The target is the protein Gp38, and the binder is a nanobody. The site is a surface of beta strands and neighboring loops that mixes hydrophobic and polar side chains.

Target sequence: MAGWVAGRMANAISIYANGGWFGIPNGWVADSCGIVSVHAEAVGGGGDLDAELYVNGTLESGHHAGNAGSWGASSLVGAGATVSFSIGKGSLNHFQFRRMQ

Starting nanobody: QVQLVESGGGMVQPGGSLRLSCAASGFTFSSYFMSWVRRAPGKGPEWVSTIDGYTGTTSYADSVKGRFTISRDNAKNTLYLQMNSLKPEDTALYYCTALYNPYGSYVQNARLYWGQGTQVTVSS

Structure prediction before any mutation:
Amino acid sequence: MAGWVAGRMANAISIYANGGWFGIPNGWVADSCGIVSVHAEAVGGGGDLDAELYVNGTLESGHHAGNAGSWGASSLVGAGATVSFSIGKGSLNHFQFRRMQ
Amino acid sequence: QVQLVESGGGMVQPGGSLRLSCAASGFTFSSYFMSWVRRAPGKGPEWVSTIDGYTGTTSYADSVKGRFTISRDNAKNTLYLQMNSLKPEDTALYYCTALYNPYGSYVQNARLYWGQGTQVTVSS
């Protein structure tokens, strides 16, 4: 699989000079421009999933469904943004950040 | 295939205005967060503004709030940035970006697209 920007018609630059994704705690304040990503999955591999991604307290994306499997979302954020997630039903796989350089 | 083409940059005096455009093709705006990111000389990328392609909800960096307005025209598949009260520190190469956001659907790997940029220069 190509890298997240490799092989795209839009330009790709070396915006992640210090490597790839790294794990972040809930409520983390971004220290740079970059992409936050959350990945969650339903308990039991097909049950309910109730998960949300927030930037500066505002809902960016969410999933509230049965028969869900897994769900993920991403957002481009600036330095100083507080990023967080909420999981009412389901479990977290990843909460990660990738810097633009 | 996704293509993003920025235009509308130029030279202006402090206090001036410019309107940037981003012609997009190869995708539906409702599945993407559309953003403007700028890169000033000698600096890393700085997020400027985002519009959620599905909801139309907008957000702005503190440094541009009240001066810049992000908007879109879905019929023309075009993103805009209206820049008012421009300052020398707004001088930068401005990029239109698209981050896949398939509302209600799973995306395992985030994919960020961006164009070649359009230069904005604010000087006396």
């Amino acid at each position: 699989m190509a890298g997240w920007v490799a092989g795209r018609m839009a330009n790709a630059i070396s915006i992640y000079a210090n490597g790839g994704w790294f794990g972040i705690p809930n409520g983390w304040v971004a220290d740079s421009c970059g992409i936050v990503s959350v990945h969650a999955e339903a308990v039991g591999g097909g049950g309910d999933l109730d998960a949300e991604l927030y930037v500066n307290g505002t809902l960016e994306s969410g999933h509230h469904a049965g028969n869900a499997g897994s769900w993920g979302a991403s957002s481009l954020v600036g330095a100083g943004a507080t990023v967080s997630f909420s999981i009412g039903k389901g479990s977290l796989n990843h909460f990660q950040f990738r810097r633009m350089q | 295939q996704v293509q993003l083409v920025e235009s509308g940059g130029g030279m202006v005096q402090p206090g001036g205005s410019l309107r940037l455009s981003c012609a997009a093709s190869g995708f539906t705006f409702s599945s993407y967060f559309m953003s403007w990111v700028r890169r000033a000389p000698g600096k890393g990328p700085e997020w400027v503004s985002t519009i959620d392609g599905y909801t139309g909800t907008t957000s702005y960096a503190d440094s541009v709030k009240g001066r810049f307005t992000i908007s879109r025209d879905n019929a023309k598949n075009t993103l805009y940035l209206q820049m008012n009260s421009l300052k020398p520190e707004d001088t930068a190469l401005y990029y239109c970006t698209a981050l896949y956001n398939p509302y209600g659907s799973y995306v395992q790997n985030a994919r960020l697209y961006w164009g070649q940029g359009t230069q904005v220069t604010v000087s006396s």

Numbering runs sequentially along each chain, not by an antibody scheme, and every mutation is in the binder. At the start, the binder's CDR3 loop lies against target Trp21, Ile35, His39 and the strand from Trp71 to Leu76, while its framework meets target Leu76, Val77 and Met100, among others. None of these binders has been made or tested, so all structures and outcomes are computed predictions.

Problem: Round 1 tries Y113W in CDR3, where Tyr113 has no stable contact with the target. If you were deciding whether to order this variant, would you expect better or worse binding than the starting design?

Solution: Neither; predicted binding is about the same. Trp113 also finds no lasting partner, which probably makes the swap neutral. The starting design remains the running best.

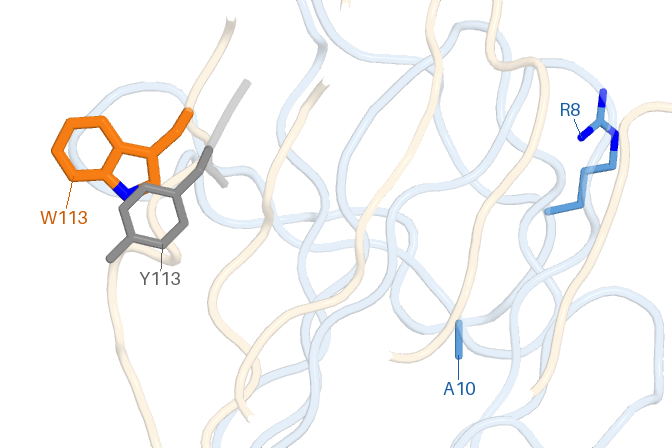
Y113W beside target Arg8 and Ala10, with the old side chain gray, the new one orange and target residues blue. The close-ups each come from a single predicted structure, whose polar contacts are dashed; the text follows the consensus of the predictions, so the two can differ.

Problem: Round 2 pairs Y106V with Y113F in CDR3. Tyr106 rests on target His39, Trp71 and Gly72, while Tyr113 is unengaged. If the running best acquires both, which way does predicted binding move?

Solution: Probably nowhere, and neither is kept. The binder shifts, Val106 only grazes target His39, and Phe113 meets target Val5. The gain may offset the loss.

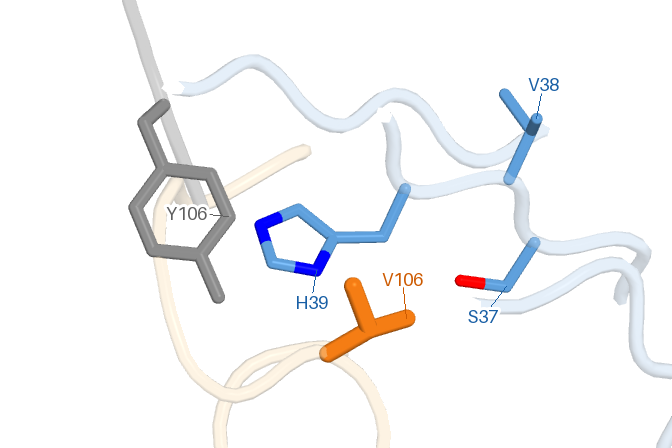
Y106V near target Ser37, Val38 and His39, with the old binder overlaid on the new pose.

Problem: Round 3 makes S35W in CDR1, where Ser35 grazes target Leu76. Would you predict tighter or looser binding than the running best?

Solution: Far looser, by prediction. The variant cannot be placed reliably on the target, perhaps because a bulky indole does not fit where serine sat.

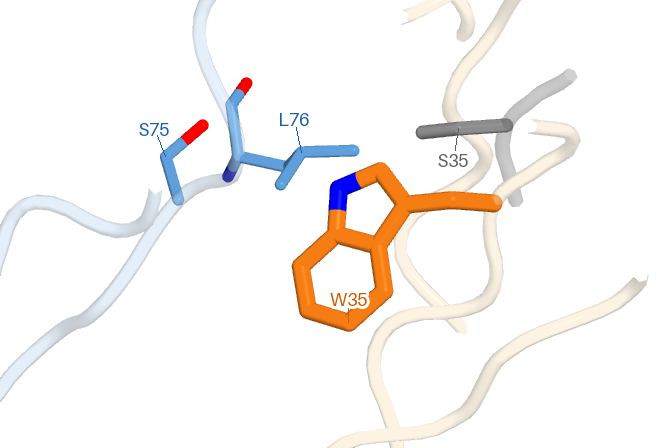
S35W beside target Ser75 and Leu76.

Problem: Round 4 combines S35T with N101I in CDR3. Ser35 lightly touches target Leu76, and Asn101 brushes target Ser61. Say what the pair does to affinity.

Solution: It lowers predicted affinity sharply, leaving no trustworthy pose. These small polar residues may matter more than their faint contacts suggest, but their effects cannot be separated.

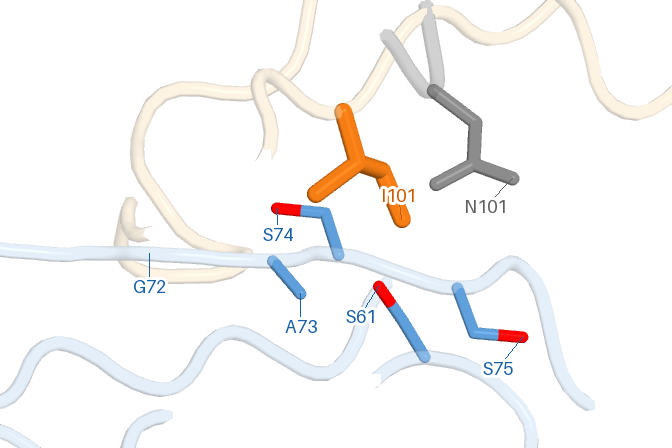
N101I overlaid on the earlier pose, near target Ser61 and Gly72 to Ser75.

Problem: Round 5 brings T50M in CDR2 and L112F in CDR3. Thr50 skims target Leu76, and Leu112 sits against target Trp4, Ile35 and Met100. Would this variant outcompete the running best?

Solution: No, it is predicted to lose badly. Its placement is uncertain, so contacts offer no explanation, though either larger side chain could crowd the interface.

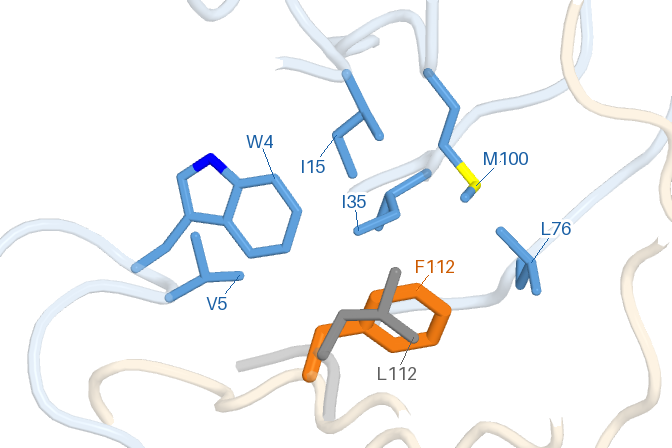
L112F overlaid on the earlier pose, near target Trp4, Ile35 and Met100.

Problem: Round 6 tries L99N in CDR3, where Leu99 nestles against target Ile35, Ser74, Ser75 and Leu76. Before ordering it, should you expect better or worse binding than the running best?

Solution: Worse; predicted binding drops. Asn99 loses target Ile35 and only brushes the others, and binder Phe33 leaves target Ser75. A polar amide seems a poor substitute for leucine on this partly hydrophobic patch.

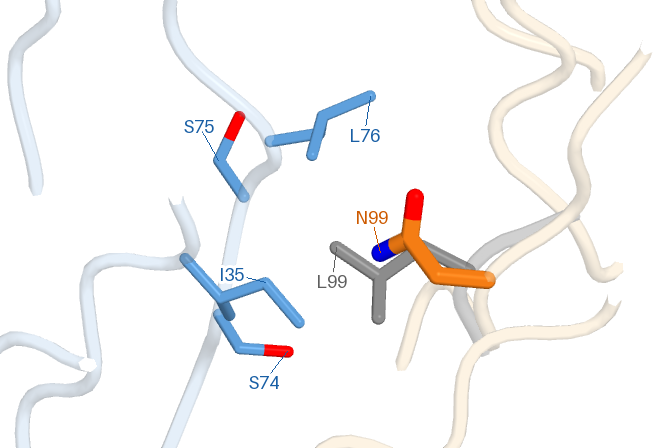
L99N with target Ile35, Ser74, Ser75 and Leu76.

Problem: Round 7 joins L99V to Y106S. Leu99 covers target Ile35 and Ser74 to Leu76, and Tyr106 covers target His39, Trp71 and Gly72. Were the running best to acquire both, where would binding go?

Solution: Steeply downward, in the prediction, with no convincing pose. Shortening both side chains plausibly removes too much packing surface.

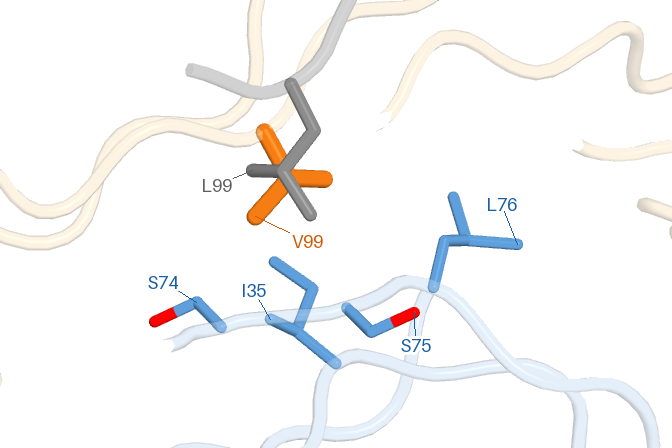
L99V with target Ile35, Ser74, Ser75 and Leu76.

Problem: Round 8 makes N101S and R111W in CDR3. Asn101 just reaches target Ser61, and Arg111 grazes target Trp4. Does the variant bind more tightly or more loosely than the running best?

Solution: Much more loosely, the prediction says. No dependable complex emerges to show which mutation is responsible.

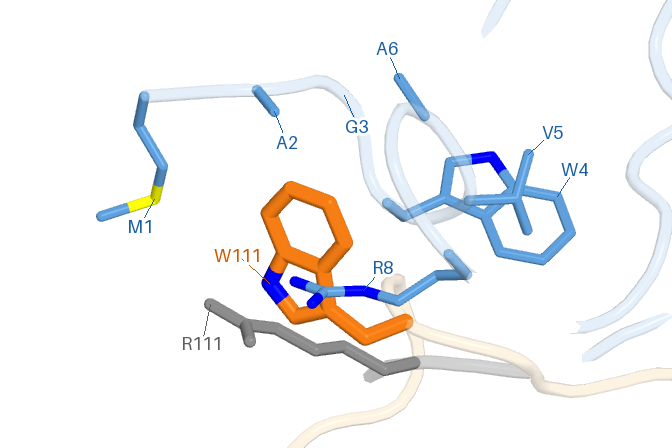
R111W overlaid on the earlier pose, near target Met1 to Ala6 and Arg8.

Problem: Round 9 introduces Y106I and L112I. Tyr106 contacts target His39, Trp71 and Gly72, and Leu112 contacts target Trp4, Ile35 and Met100. What do the mutations do to affinity?

Solution: They lower predicted affinity. In a shifted pose, Ile106 merely brushes target Ser70, while Ile112 keeps target Ile35 and Met100. Binder Val107 gains target Gly72, but binder Phe33 loses target Ser75. Lost aromatic packing may contribute, although round 2 tolerates losing that ring alongside a different mutation.

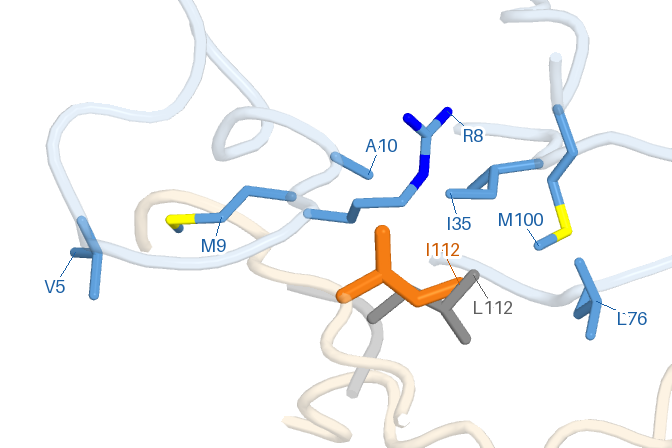
L112I near target Val5, Ile35, Leu76 and Met100.

Problem: Round 10 tries T57R in CDR2, where Thr57 makes no lasting contact with the target. Would this variant outcompete the running best?

Solution: Yes, it is predicted to, and T57R is carried forward. Arg57 lies against target Thr58 and forms a salt bridge with target Glu60. Elsewhere, binder Val2 gains a backbone hydrogen bond with target Ala10. The likely benefit is a long, positive side chain reaching an acid that threonine cannot.

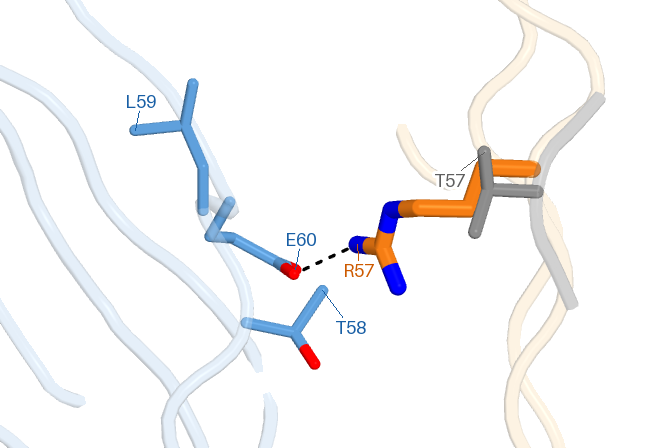
T57R with target Thr58, Leu59 and Glu60.

Problem: Round 11 makes G104S in CDR3, where Gly104 skims target His63, Ser70 and Trp71. If you were weighing an order, would you expect better or worse binding than the running best?

Solution: Neither; predicted binding is similar, and the mutation is not kept. Ser104 still touches the target only lightly. Binder Asn101 gains packing against target Ser74 while binder Val2 loses its hydrogen bond, changes that may cancel.

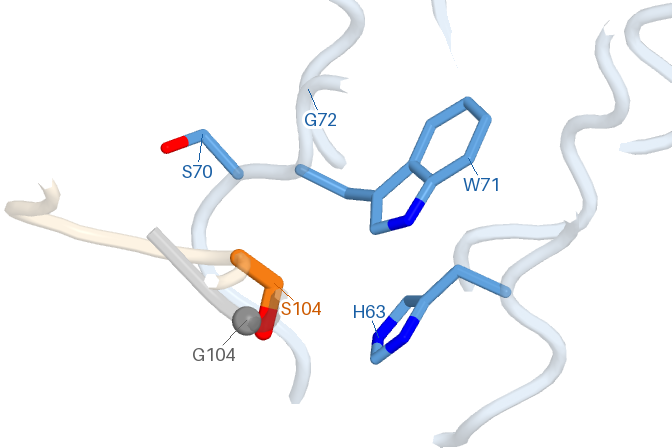
G104S with target His63, Ser70, Trp71 and Gly72.

Problem: Round 12 combines S35M and L99Q. Ser35 grazes target Leu76, and Leu99 rests on target Ile35 and Ser74 to Leu76. Supposing the running best gains both, which way does binding move?

Solution: Far downward, by prediction, and the binder has no reliable placement. This fits the earlier costs of bulk at binder position 35 and polarity at 99, though either could dominate.

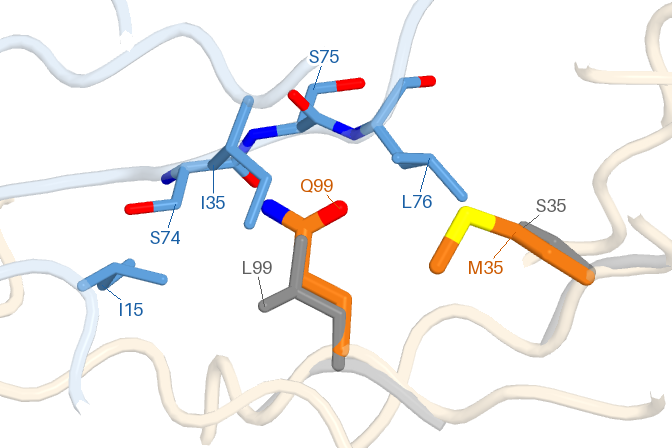
L99Q and S35M overlaid on the earlier pose, near target Ile15, Ile35 and Ser74 to Leu76.

Problem: Round 13 makes A110G and R111P in CDR3. In the running best, Ala110 contacts target Ile15 and Tyr16, with a backbone hydrogen bond to the former, and Arg111 leans on target Ile13. Is binding tighter or looser afterward?

Solution: Looser, as modelled. Gly110 holds no stable contact, Pro111 only skims target Ala12 and Ser14, and other contacts with target Ala10 and Asn11 disappear. Flexible glycine beside constrained proline may disturb the backbone pairing.

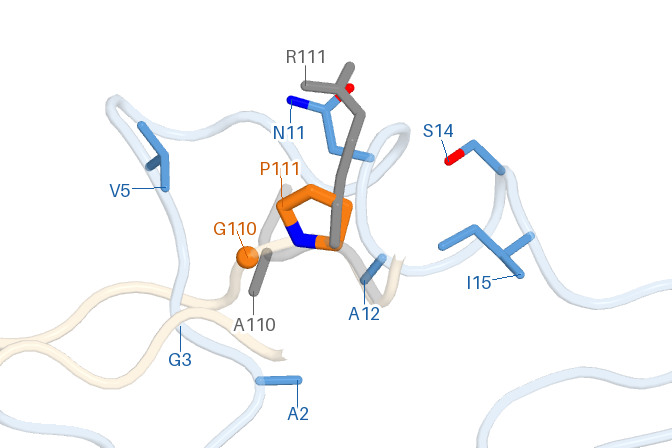
A110G and R111P near target Asn11, Ala12, Ser14 and Ile15.

Problem: Round 14 tries S105E in CDR3, where Ser105 brushes target Ser70, Trp71 and Gly72. Say what this does to affinity.

Solution: It leaves predicted affinity about unchanged and is not kept. Glu105 only grazes target His39 and Trp71, and contacts with target Ala10 lapse elsewhere. The new charge apparently finds no strong partner.

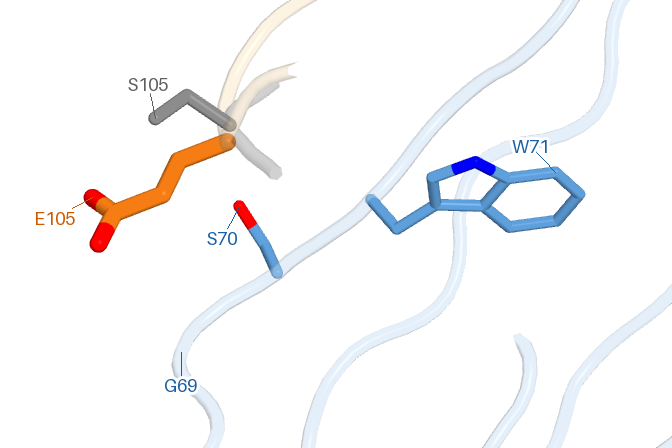
S105E with target Gly69, Ser70 and Trp71.

Problem: Round 15 pairs S105L with A110I. Ser105 lightly touches target Ser70 to Gly72, and Ala110 engages target Ile15 and Tyr16. Would this variant outcompete the running best?

Solution: Yes, in the prediction, and both mutations join T57R. The pose shifts, giving up contacts with target Ala10 and Asn11. Ile110 now presses against target Ala17, Trp21 and Ser74, binder Leu112 gains target Ile15, and Leu105 only grazes target Gly72. Added hydrophobic packing by Ile110 is a plausible cause, but this round does not isolate it.

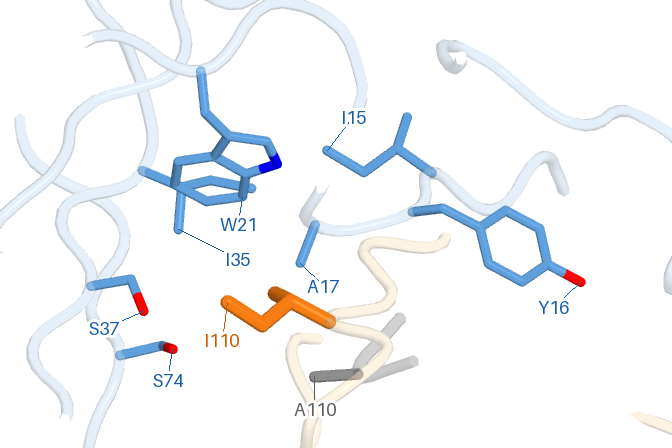
A110I near target Ile15, Tyr16, Ala17, Trp21 and Ser74.

Problem: Round 16 brings D52R in CDR2 and Y103F in CDR3. Neither Asp52 nor Tyr103 holds a stable contact with the target. As a candidate to order, does the variant promise better or worse binding than the running best?

Solution: Better; predicted binding improves, and both mutations are kept. Arg52 forms a salt bridge with target Glu60, and Phe103 rests on target Ala73. Binder Arg57 gains a hydrogen bond to the backbone of target Glu60, and binder Pro102 hydrogen-bonds to target Ser74, though some packing elsewhere is lost. Reversing a negative charge near an acid and removing a hydroxyl near alanine could both help.

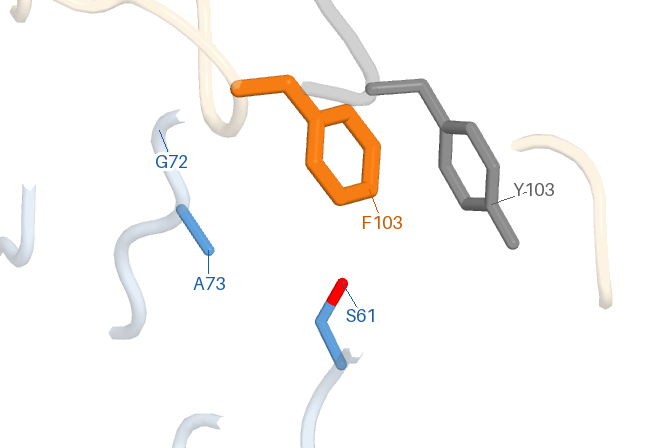
Y103F near target Ser61, Gly72 and Ala73, with the old binder overlaid on the new pose.

Problem: Round 17 makes R52D and I110A, restoring the starting residues. Arg52 pairs with target Glu60, and Ile110 lies on target Trp21 and Ser74. If the running best takes both, which direction does binding move?

Solution: Sharply downward, by prediction. The binder shifts, leaving Asp52 scarcely touching target Glu60 and Ala110 skimming target Ile15, Tyr16 and Ser74. Binder Arg57 and Pro102 lose their new hydrogen bonds, although Phe33 and Leu99 regain some packing. Charge repulsion and reduced hydrophobic contact are both plausible causes.

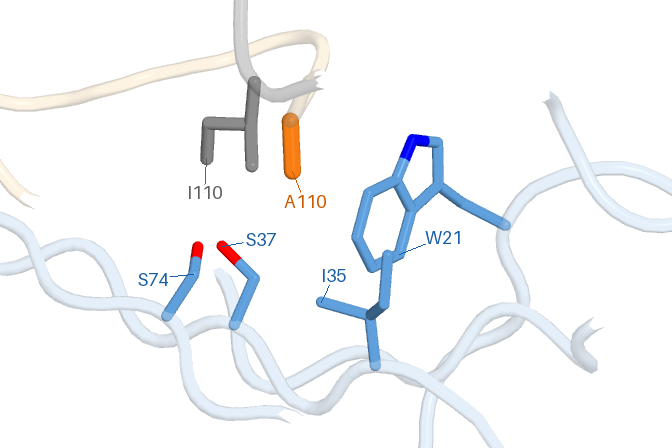
I110A with target Trp21, Ile35, Ser37 and Ser74.

Problem: Round 18 combines G104K and I110L. Gly104 brushes target Gly72 and Ala73, and Ile110 contacts target Trp21 and Ser74. Would the variant bind more tightly or more loosely than the running best?

Solution: More loosely, as modelled. Leu110 keeps those partners and adds target Ile15, while Lys104 only grazes target Gly72. Despite some gains elsewhere, binder Pro102 loses its hydrogen bonds to target Ser74, and binder Phe103 leaves target Ala73. Either mutation might unsettle this stretch of CDR3.

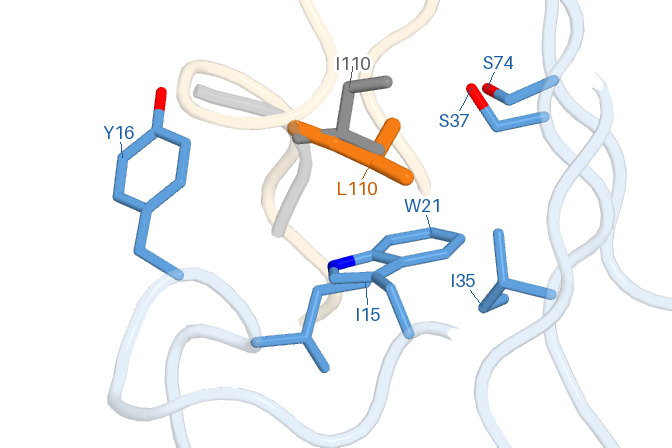
I110L near target Ile15, Trp21, Ile35 and Ser74.

Problem: Round 19 makes V107W and L112T in CDR3. Val107 sits against target Trp21 and His94, and Leu112 against target Ile35 and Met100. What happens to affinity?

Solution: Predicted affinity falls greatly. Trp107 keeps valine's partners and adds target Ala17 and Asn18, but Thr112 loses target Ile35, and binder Val37 loses target Met100. Weakening that hydrophobic cluster may outweigh the added contacts, though tryptophan's bulk could also hurt.

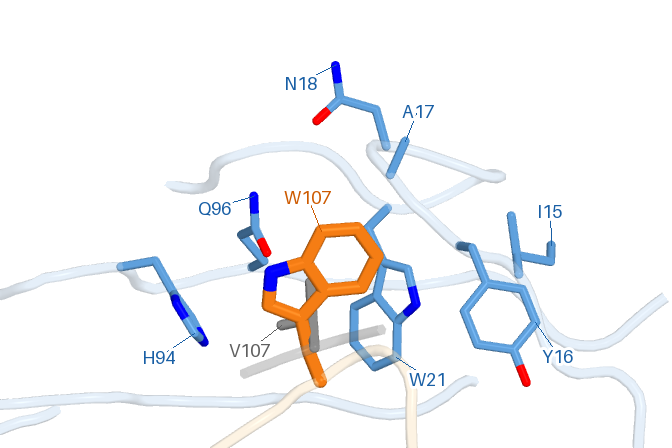
V107W near target Ala17, Asn18, Trp21 and His94.

The best design overall comes from round 16 and carries D52R, T57R, Y103F, S105L and A110I. It is predicted to bind far better than the start, and its interface is modelled with confidence.

Final nanobody: QVQLVESGGGMVQPGGSLRLSCAASGFTFSSYFMSWVRRAPGKGPEWVSTIRGYTGRTSYADSVKGRFTISRDNAKNTLYLQMNSLKPEDTALYYCTALYNPFGLYVQNIRLYWGQGTQVTVSS

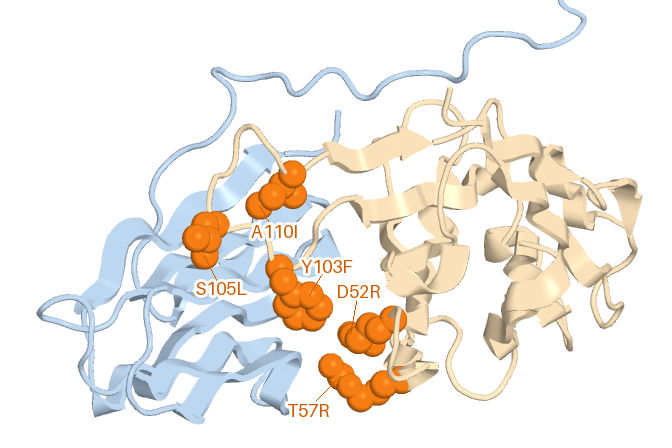
The final complex, with the target pale blue, the binder pale orange and side chains that differ from the start as orange spheres.

For this target, the predictions favor long, positive side chains in CDR2, with arginines at binder positions 52 and 57 pairing with target Glu60. Only T57R shows its benefit in isolation.

In CDR3 they favor hydrophobic side chains of suitable size: Leu99 and Leu112 against target Ile35, Val107 and Ile110 against target Trp21, and Phe103 on target Ala73. In the final model, binder Leu105 covers target His39, Ser70 and Trp71, binder Tyr106 also meets target His39, and the backbone of binder Pro102 hydrogen-bonds to target Ser74. The framework supports these loops, with Val37, Pro45 and Trp114 around target Met100 and Trp47 on target Leu76 and Val77.

The predictions disfavor bulk at binder position 35 and a polar residue at 99. Paired mutations suggest, less certainly, that it is safer to keep Leu112 and to avoid an acid at 52 or a very small residue at 110.